# Designing a minibinder against an FMN reductase

The target is an FMN reductase from Hyphomicrobiales, an enzyme that reduces flavin mononucleotide. The site comprises an exposed β-strand and the helices and loops beside it.

Target sequence: MKEPRIVGISGNARRPSKTRALVCTVAERIAQRHGFTVDLFDLVDLGPSVETTREEASKETTRVLEAIEGADALIVGTPVYKGAYAGLLKHLFDLIDPLALKDRPVLLTAVGGGQRHSLIIEHHLRPLFGFFEALTIPTGVYASEQDVADGKVSDTAINARIDHAVDQLGVIIRTEAFRAA

Starting minibinder, 92 residues: GSFLRFFRVEVSEEAAKYIEKLFKEKGTPVYIYDDDDDYEIEVEDVEKEDGNYYLLVKYEDDDDDDDDDEDDTDEARKAIKEIFDEYEKDRQ

Predicted starting complex, target first:
């Protein structure tokens, strides 16, 4: 049986990034707890610009779009910018085939300046993936910037929430992988 | 561009204990080099599950490789196991 392929996409345009660190932490946890392989991209991997149409997409952008569309599940992470998700992350998903993510498991994460932004996942990210009819994992993971240091998530409650989300994802992935065989 | 790949590798109890010793001596993560020096293996953690020991590996993949699909991960797992098998023989 072919191993499930998980893709993480982090909406940071620069490194280092606390958003990328959170997505990395989730990716590590998936590999640790389920033995799945996770590939992680960010907007730096698209190169210096984001194209206006799929036909004009660079080789770098096309690779990331194809990785997202071909993944058995996604991890999506965004910084909170102006009370919303990153605009360049939205643009990347504007280029995704509207039918490509139907029934795709998606784990949602975000990093913001304070806990008052914790509903960014429910108010902005989840509706976006609802358009795609994706199977968004009910447990979203929000971290404040102070909870992410040196590439690590130290807070016990956030780590427990990551575990819960990762467990939910694992159940769905194993069910989908069985049916796709 | 390059991307990150995360996976785990089953190892012996002796290899796991050696990595835990290195964590104490050098901190985390620990870097392990192939004898051929083809790539650097970054070990983030050691886990025990149901009597088995695993290394959590972080790997930076070059996007120019033709074989960056599913088989690359299996080859990396095999290479990591061979490194630790050779290392344990040298300690005896």
């Amino acid at each position: 049986m072919k191993e499930p392929r998980i893709v993480g996409i982090s909406g940071n345009a620069r490194r280092p990034s606390k958003t990328r660190a959170l997505v990395c932490t989730v990716a590590e946890r998936i590999a640790q707890r389920h033995g799945f392989t996770v590939d992680l991209f960010d907007l730096v991997d698209l190169g210096p610009s984001v194209e206006t149409t799929r036909e004009e997409a660079s080789k770098e952008t096309t690779r990331v779009l194809e990785a997202i569309e071909g993944a058995d599940a996604l991890i999506v992470g965004t910084p909170v910018y102006k009370g919303a998700y990153a605009g360049l992350l939205k643009h990347l998903f504007d280029l995704i085939d509207p039918l490509a993510l139907k029934d795709r498991p998606v784990l949602l994460t975000a990093v913001g300046g304070g806990q008052r932004h914790s509903l960014i996942i429910e108010h902005h990210l989840r509706p976006l993936f609802g358009f795609f009819e994706a199977l968004t994992i009910p447990t979203g993971v929000y971290a404040s910037e102070q909870d992410v240091a040196d590439g690590k998530v130290s807070d016990t409650a956030i780590n427990a929430r990551i575990d819960h989300a990762v467990d939910q994802l694992g159940v769905i992935i194993r069910t989908e992988a069985f049916r796709a065989a | 561009g390059s991307f990150l790949r995360f996976f785990r590798v089953e190892v012996s109890e002796e290899a796991a204990k050696y990595i835990e010793k290195l964590f104490k001596e050098k901190g985390t993560p620990v870097y392990i080099y192939d004898d051929d020096d083809d790539y650097e293996i970054e070990v983030e953690d050691v886990e025990k599950e149901d009597g088995n020991y695993y290394l959590l590996v972080k790997y930076e993949d070059d996007d120019d490789d033709d074989d960056d699909d599913e088989d690359d991960t299996d080859e990396a797992r095999k290479a990591i196991k061979e490194i630790f098998d050779e290392y344990e023989k040298d300690r005896q």

The binder's first strand pairs with the target's, with binder Leu4 and Phe6 making backbone hydrogen bonds to target Leu40 and Val38. Each step makes substitutions in the running best, initially this design. Every structure and binding effect described here is computed, not measured.

## Step 1

Problem: What do Arg8Met, in the binder's first strand, and Glu70Asp, in its second helix, do together?

Solution: Computed binding holds about level, so neither is kept. Arg8 lay against target Gln32 and Gly35, hydrogen bonding to the Gln32 backbone. Methionine cannot donate that bond and rests on target Ala31 instead, perhaps an even trade. Position 70 makes no lasting contact either way.

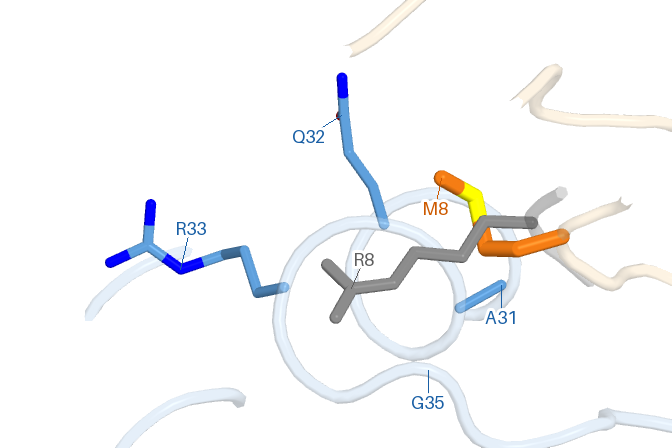
Arg8Met near target Ala31, Gln32 and Gly35, with the old side chain gray, the new one orange and target residues blue. Throughout, dashed lines are the polar contacts of just the one model drawn; the description keeps to bonds found in a majority of the models.

## Step 2

Problem: How does Asp63Leu, in a binder loop, fare?

Solution: It ranks higher and becomes the running best. Aspartate formed a salt bridge with target Arg63. Leucine hydrogen bonds to that arginine through its backbone and nestles against target Phe41 and Glu60. Covering an aromatic ring plausibly outweighs an exposed charge pair. Binder Leu4 also gains contact with target Arg20.

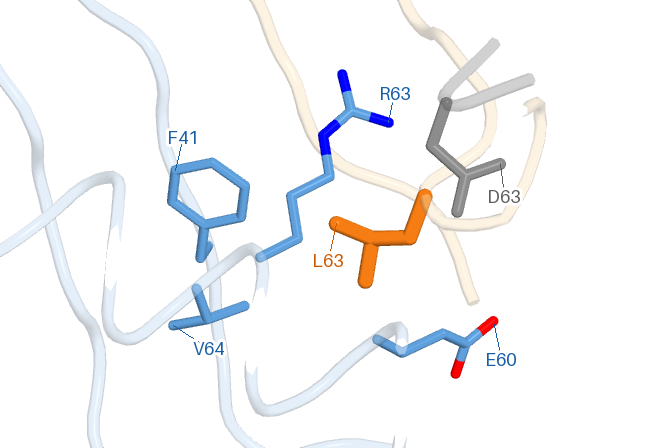
Asp63Leu with target Phe41, Glu60 and Arg63.

## Step 3

Problem: What happens with Phe3Met and Leu4Tyr in the pairing strand?

Solution: Computed binding goes down, and both are dropped. Phe3 touches target Asp39, Phe41 and Arg63, but methionine misses the arginine. Tyr4 keeps leucine's contacts and adds target Cys24. Losing a ring beside arginine may be the cost, though either substitution could be responsible.

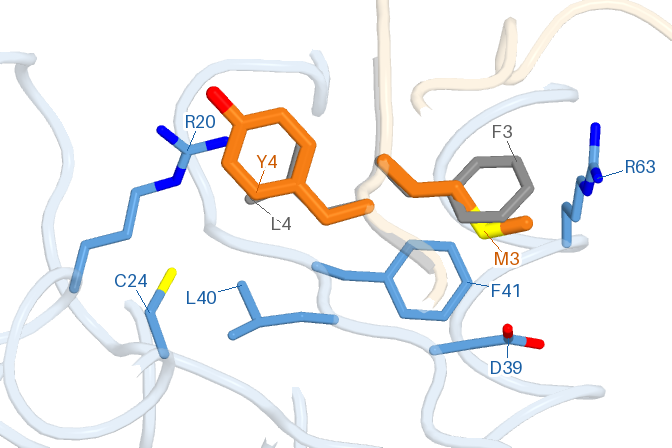
Phe3Met and Leu4Tyr with target Arg20, Cys24, Phe41 and Arg63.

## Step 4

Problem: How do the loop substitutions Leu63Ala and Asp65Gln compare?

Solution: The pair is computed to be unfavorable and is discarded. Alanine retains the backbone bond to target Arg63 but no longer reaches target Phe41 or Glu60. Position 65 only grazes the target before and after, so leucine's lost bulk is the likelier cause.

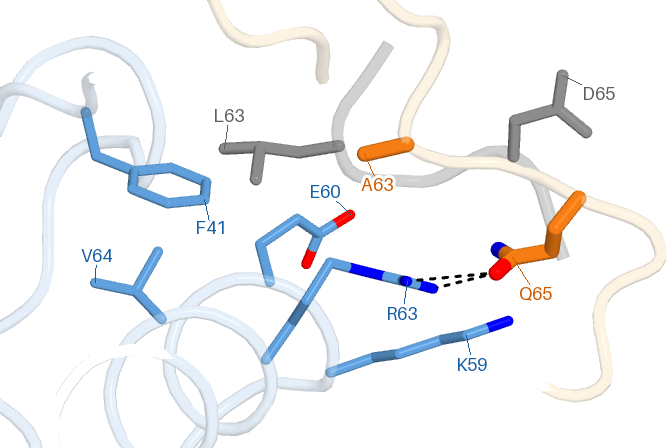
Leu63Ala and Asp65Gln near target Phe41, Lys59, Glu60 and Arg63.

## Step 5

Problem: What follows from Phe3Tyr and Arg5Met in the first strand?

Solution: The design ranks far lower and is set aside. It has no reliable predicted placement, so its contacts cannot be read. Binder Arg5 had leaned on target Thr37 and formed a salt bridge with target Asp39. Methionine cannot supply that charge, a possible explanation that this pair does not isolate.

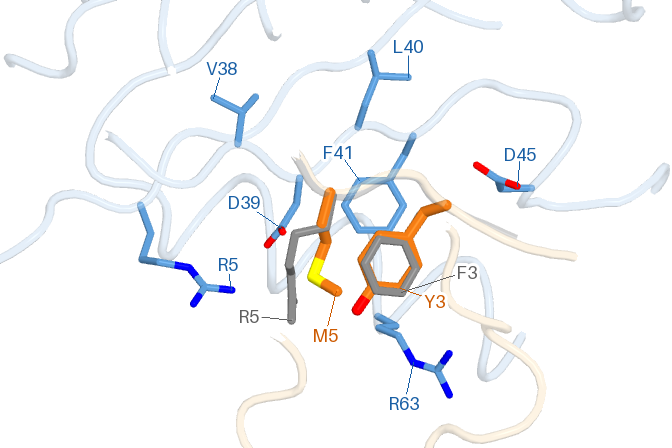
Phe3Tyr and Arg5Met with target Arg5, Asp39, Phe41 and Arg63.

## Step 6

Problem: What is the effect of Glu44Leu and Glu47Tyr in the binder's third strand?

Solution: Together they are expected to enhance affinity, and both join the running best. Glu44 sat near target Glu28, negative beside negative, whereas leucine settles against it uncharged. Glu47 only brushed target Gln32, while tyrosine lies along it and hydrogen bonds to its backbone. Reduced repulsion and a closer fit may both contribute.

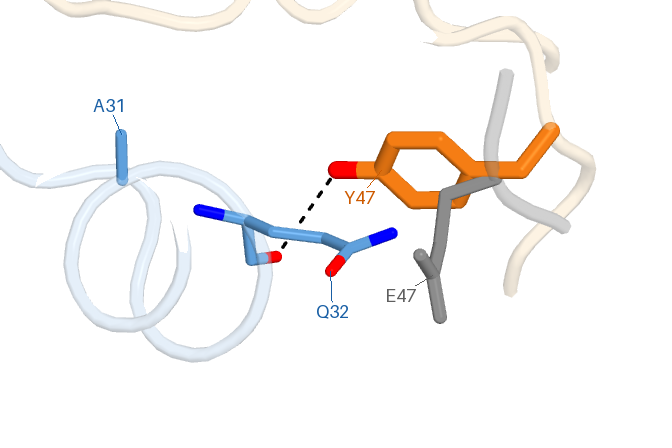
Glu47Tyr with target Ala31 and Gln32.

## Step 7

Problem: What about Glu49Lys in the third strand with Thr73Gln in the second helix?

Solution: Computed binding is essentially unchanged, and the running best stays. Position 49 skims target Gln32 with either charge, and glutamine loosens position 73's contact with target Thr37. Binder Arg77 also loses its salt bridge to target Glu3. These contacts appear peripheral.

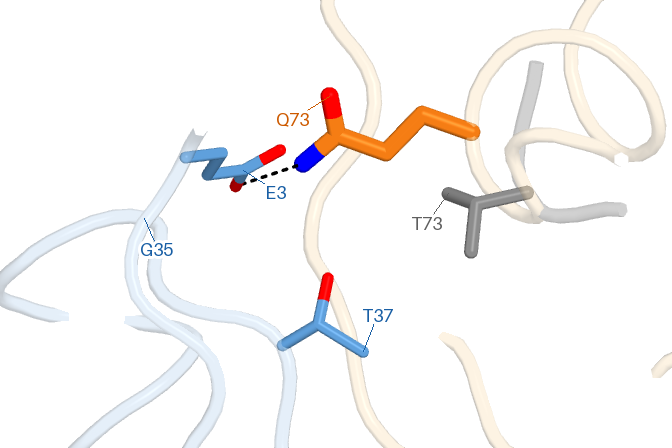
Thr73Gln near target Glu3, Gly35 and Thr37, with the old binder laid onto the new pose.

## Step 8

Problem: How does Gly1Ser, at the binder's N-terminus, rank?

Solution: It ranks about the same and is not adopted. Glycine's backbone hydrogen bond to target Glu60 gives way to glancing contact with target Asp45 and Glu60. Binder Asp65 gains a backbone bond to target Arg63, which may compensate.

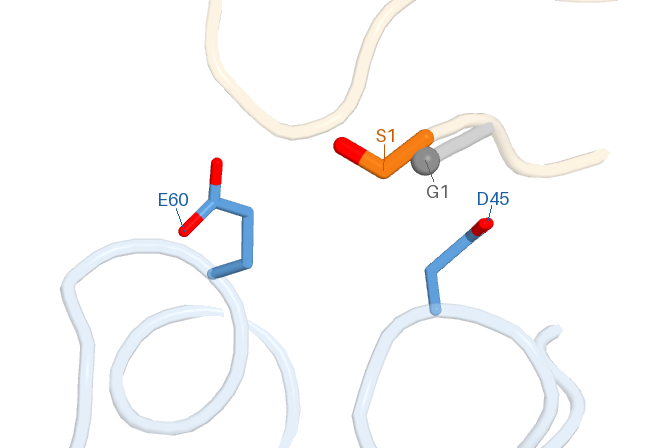
Gly1Ser with target Asp45 and Glu60.

## Step 9

Problem: What comes of Phe3Trp with Leu56His in the fourth strand?

Solution: The pair is computed to be strongly unfavorable and is dropped. The binder's position becomes too uncertain to assign contacts. Tryptophan may be too large for Phe3's place, or histidine too polar for Leu56's seat on target Ala31 and Gln32.

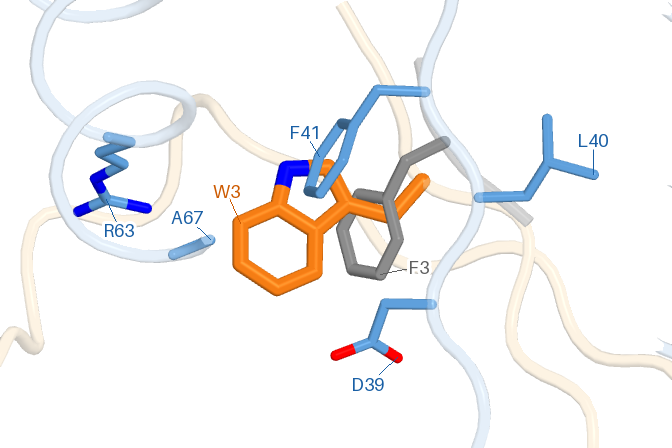
Phe3Trp with target Asp39, Phe41 and Arg63.

## Step 10

Problem: How does Phe3Tyr fare alongside Phe6Val?

Solution: Computed binding barely moves, so the running best stands. Tyr3 preserves phenylalanine's contacts and adds a hydrogen bond to target Arg63. Tyrosine can thus be accommodated, pointing suspicion in step 5 toward Arg5Met. Val6 keeps target Ala27 and Glu28 but loses Cys24 and Leu40. Binder Lys58 now touches Cys24 and forms a salt bridge with Glu28, possibly making up the difference.

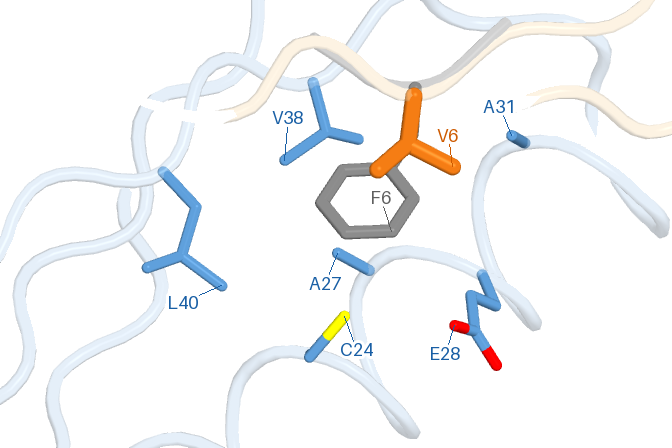
Phe6Val with target Cys24, Ala27, Glu28 and Leu40.

## Step 11

Problem: What do Phe3Val and Leu4Val do to the pairing strand?

Solution: They are expected to reduce affinity, and neither is kept. Valine suits β-strands, and the backbone bond to target Leu40 survives. But Val3 falls short of target Arg63, and Val4 of target Arg20, suggesting that side-chain reach matters here.

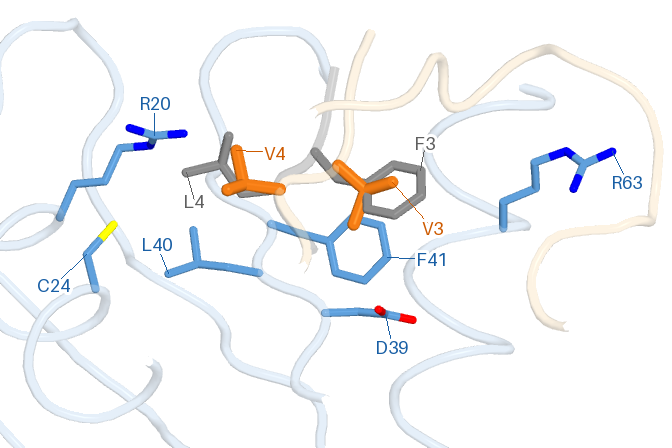
Phe3Val and Leu4Val with target Arg20, Leu40, Phe41 and Arg63.

## Step 12

Problem: Where do Phe3Leu and Arg8Tyr leave the design?

Solution: Computed binding goes down sharply, and the pair is discarded. Leu3 loses target Arg63. Tyr8 reproduces arginine's contacts with target Gln32 and Gly35, but binder Tyr47 loses its hold on Gln32, perhaps through competition between the tyrosines. Either loss could contribute.

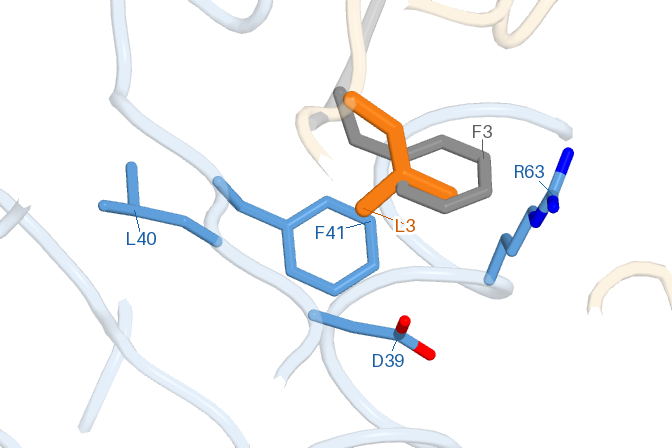
Phe3Leu with target Asp39, Phe41 and Arg63.

## Step 13

Problem: What results from Phe3Met with Arg8Pro?

Solution: This design ranks lower and is not carried forward. Methionine again misses target Arg63. Proline touches target Ala31 and Gly35 but gives up the hydrogen bond to Gln32. Since step 1 tolerated losing that bond, the missing ring or proline's rigid backbone seems a likelier cause.

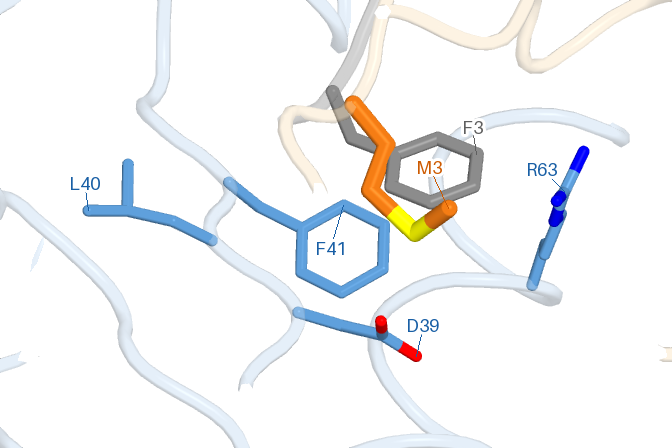
Phe3Met with target Asp39, Phe41 and Arg63.

## Step 14

Problem: What does Phe6Ala do alone?

Solution: It is computed to be roughly neutral, leaving the running best in place. The side-chain contacts with target Cys24, Ala27, Glu28 and Leu40 vanish, while the backbone bond to Val38 persists. As in step 10, binder Lys58 engages Cys24 and Glu28 and may stand in for the ring.

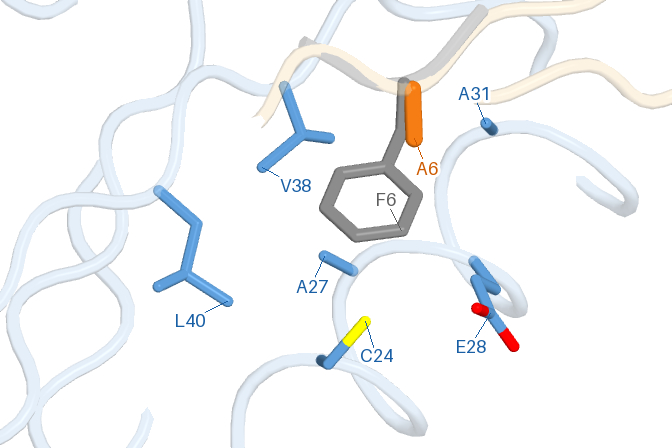
Phe6Ala with target Cys24, Ala27, Glu28, Val38 and Leu40.

## Step 15

Problem: How does Leu4Val perform with the loop substitution Asp64Phe?

Solution: Computed binding goes down, so both are left behind. Phe64 stays against target Glu60 and removes a like-charge pairing, which would ordinarily help. Val4 again loses target Arg20, making it the likelier liability, although it is never tested alone.

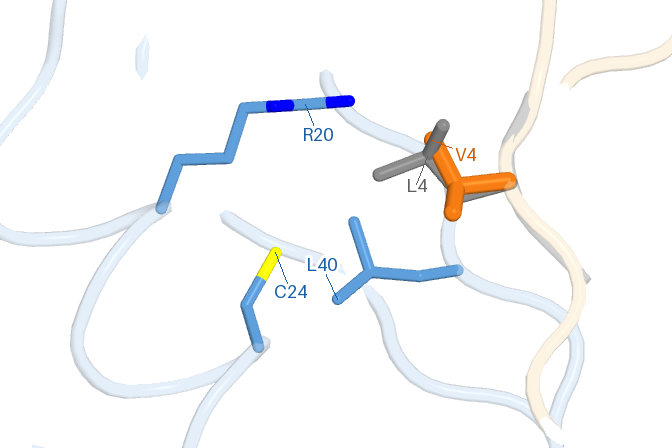
Leu4Val with target Arg20, Cys24 and Leu40.

## Step 16

Problem: What is the effect of Ala76Leu and Tyr87Gly in the second helix?

Solution: The design ranks higher and becomes the running best. Neither position makes lasting contact with the target before or after, so the contacts do not explain the gain. An effect on the binder's own fold is possible.

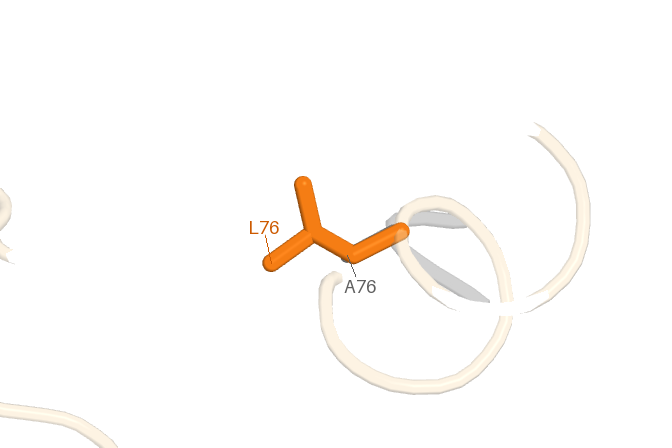
Ala76Leu, with no target residue close enough to be drawn.

## Step 17

Problem: What happens when Phe6Leu accompanies Leu63Ala?

Solution: They are expected to reduce affinity greatly and are not kept. Leu6 retains the backbone bond to target Val38, but its side chain touches only Glu28, and binder Lys58 does not step in. Ala63 loses target Phe41 and Glu60, while binder Phe3 loses target Arg63. Weakening both patches at once may explain the large drop.

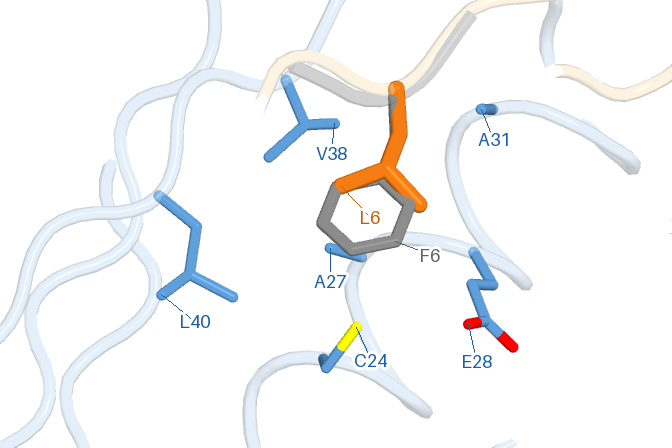
Phe6Leu with target Cys24, Ala27, Glu28, Val38 and Leu40.

## What this target wants

The best design comes from step 16 and carries Glu44Leu, Glu47Tyr, Asp63Leu, Ala76Leu and Tyr87Gly. It ranks far higher than the start, with a confidently predicted interface.

Final sequence: GSFLRFFRVEVSEEAAKYIEKLFKEKGTPVYIYDDDDDYEIEVLDVYKEDGNYYLLVKYEDDLDDDDDDEDDTDELRKAIKEIFDEGEKDRQ

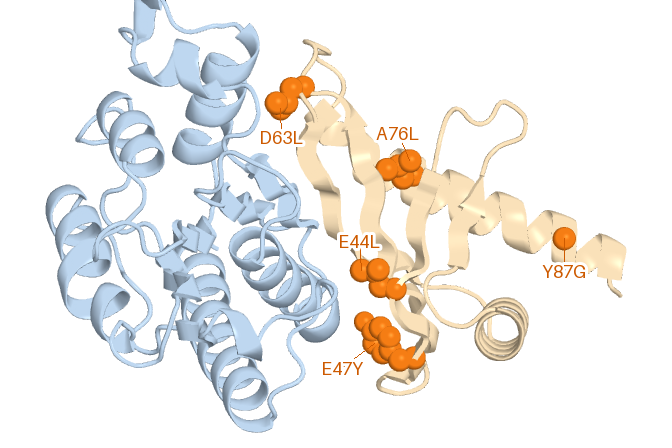
The final complex, with the target pale blue, the binder pale orange and side chains that differ from the start as orange spheres.

The predictions favor a binder strand paired with target Val38 and Leu40. Along it, they favor phenylalanine or possibly tyrosine at position 3, reaching target Phe41 and Arg63, leucine at 4 against target Arg20, and arginine at 5 opposite target Asp39. These preferences are inferred from paired substitutions. Position 6 tolerates smaller side chains, apparently when binder Lys58 fills in.

Around the strand, the clearest preference is leucine at binder position 63, covering target Phe41. Leucine at 44 and tyrosine at 47 are favored together, facing target Glu28 and Gln32.

The predictions argue against non-aromatic residues at binder position 3, shortening Leu4 or Leu63, and removing Arg5's charge. More tentatively, they disfavor tryptophan at 3, histidine at 56 and an acidic side chain beside target Glu28.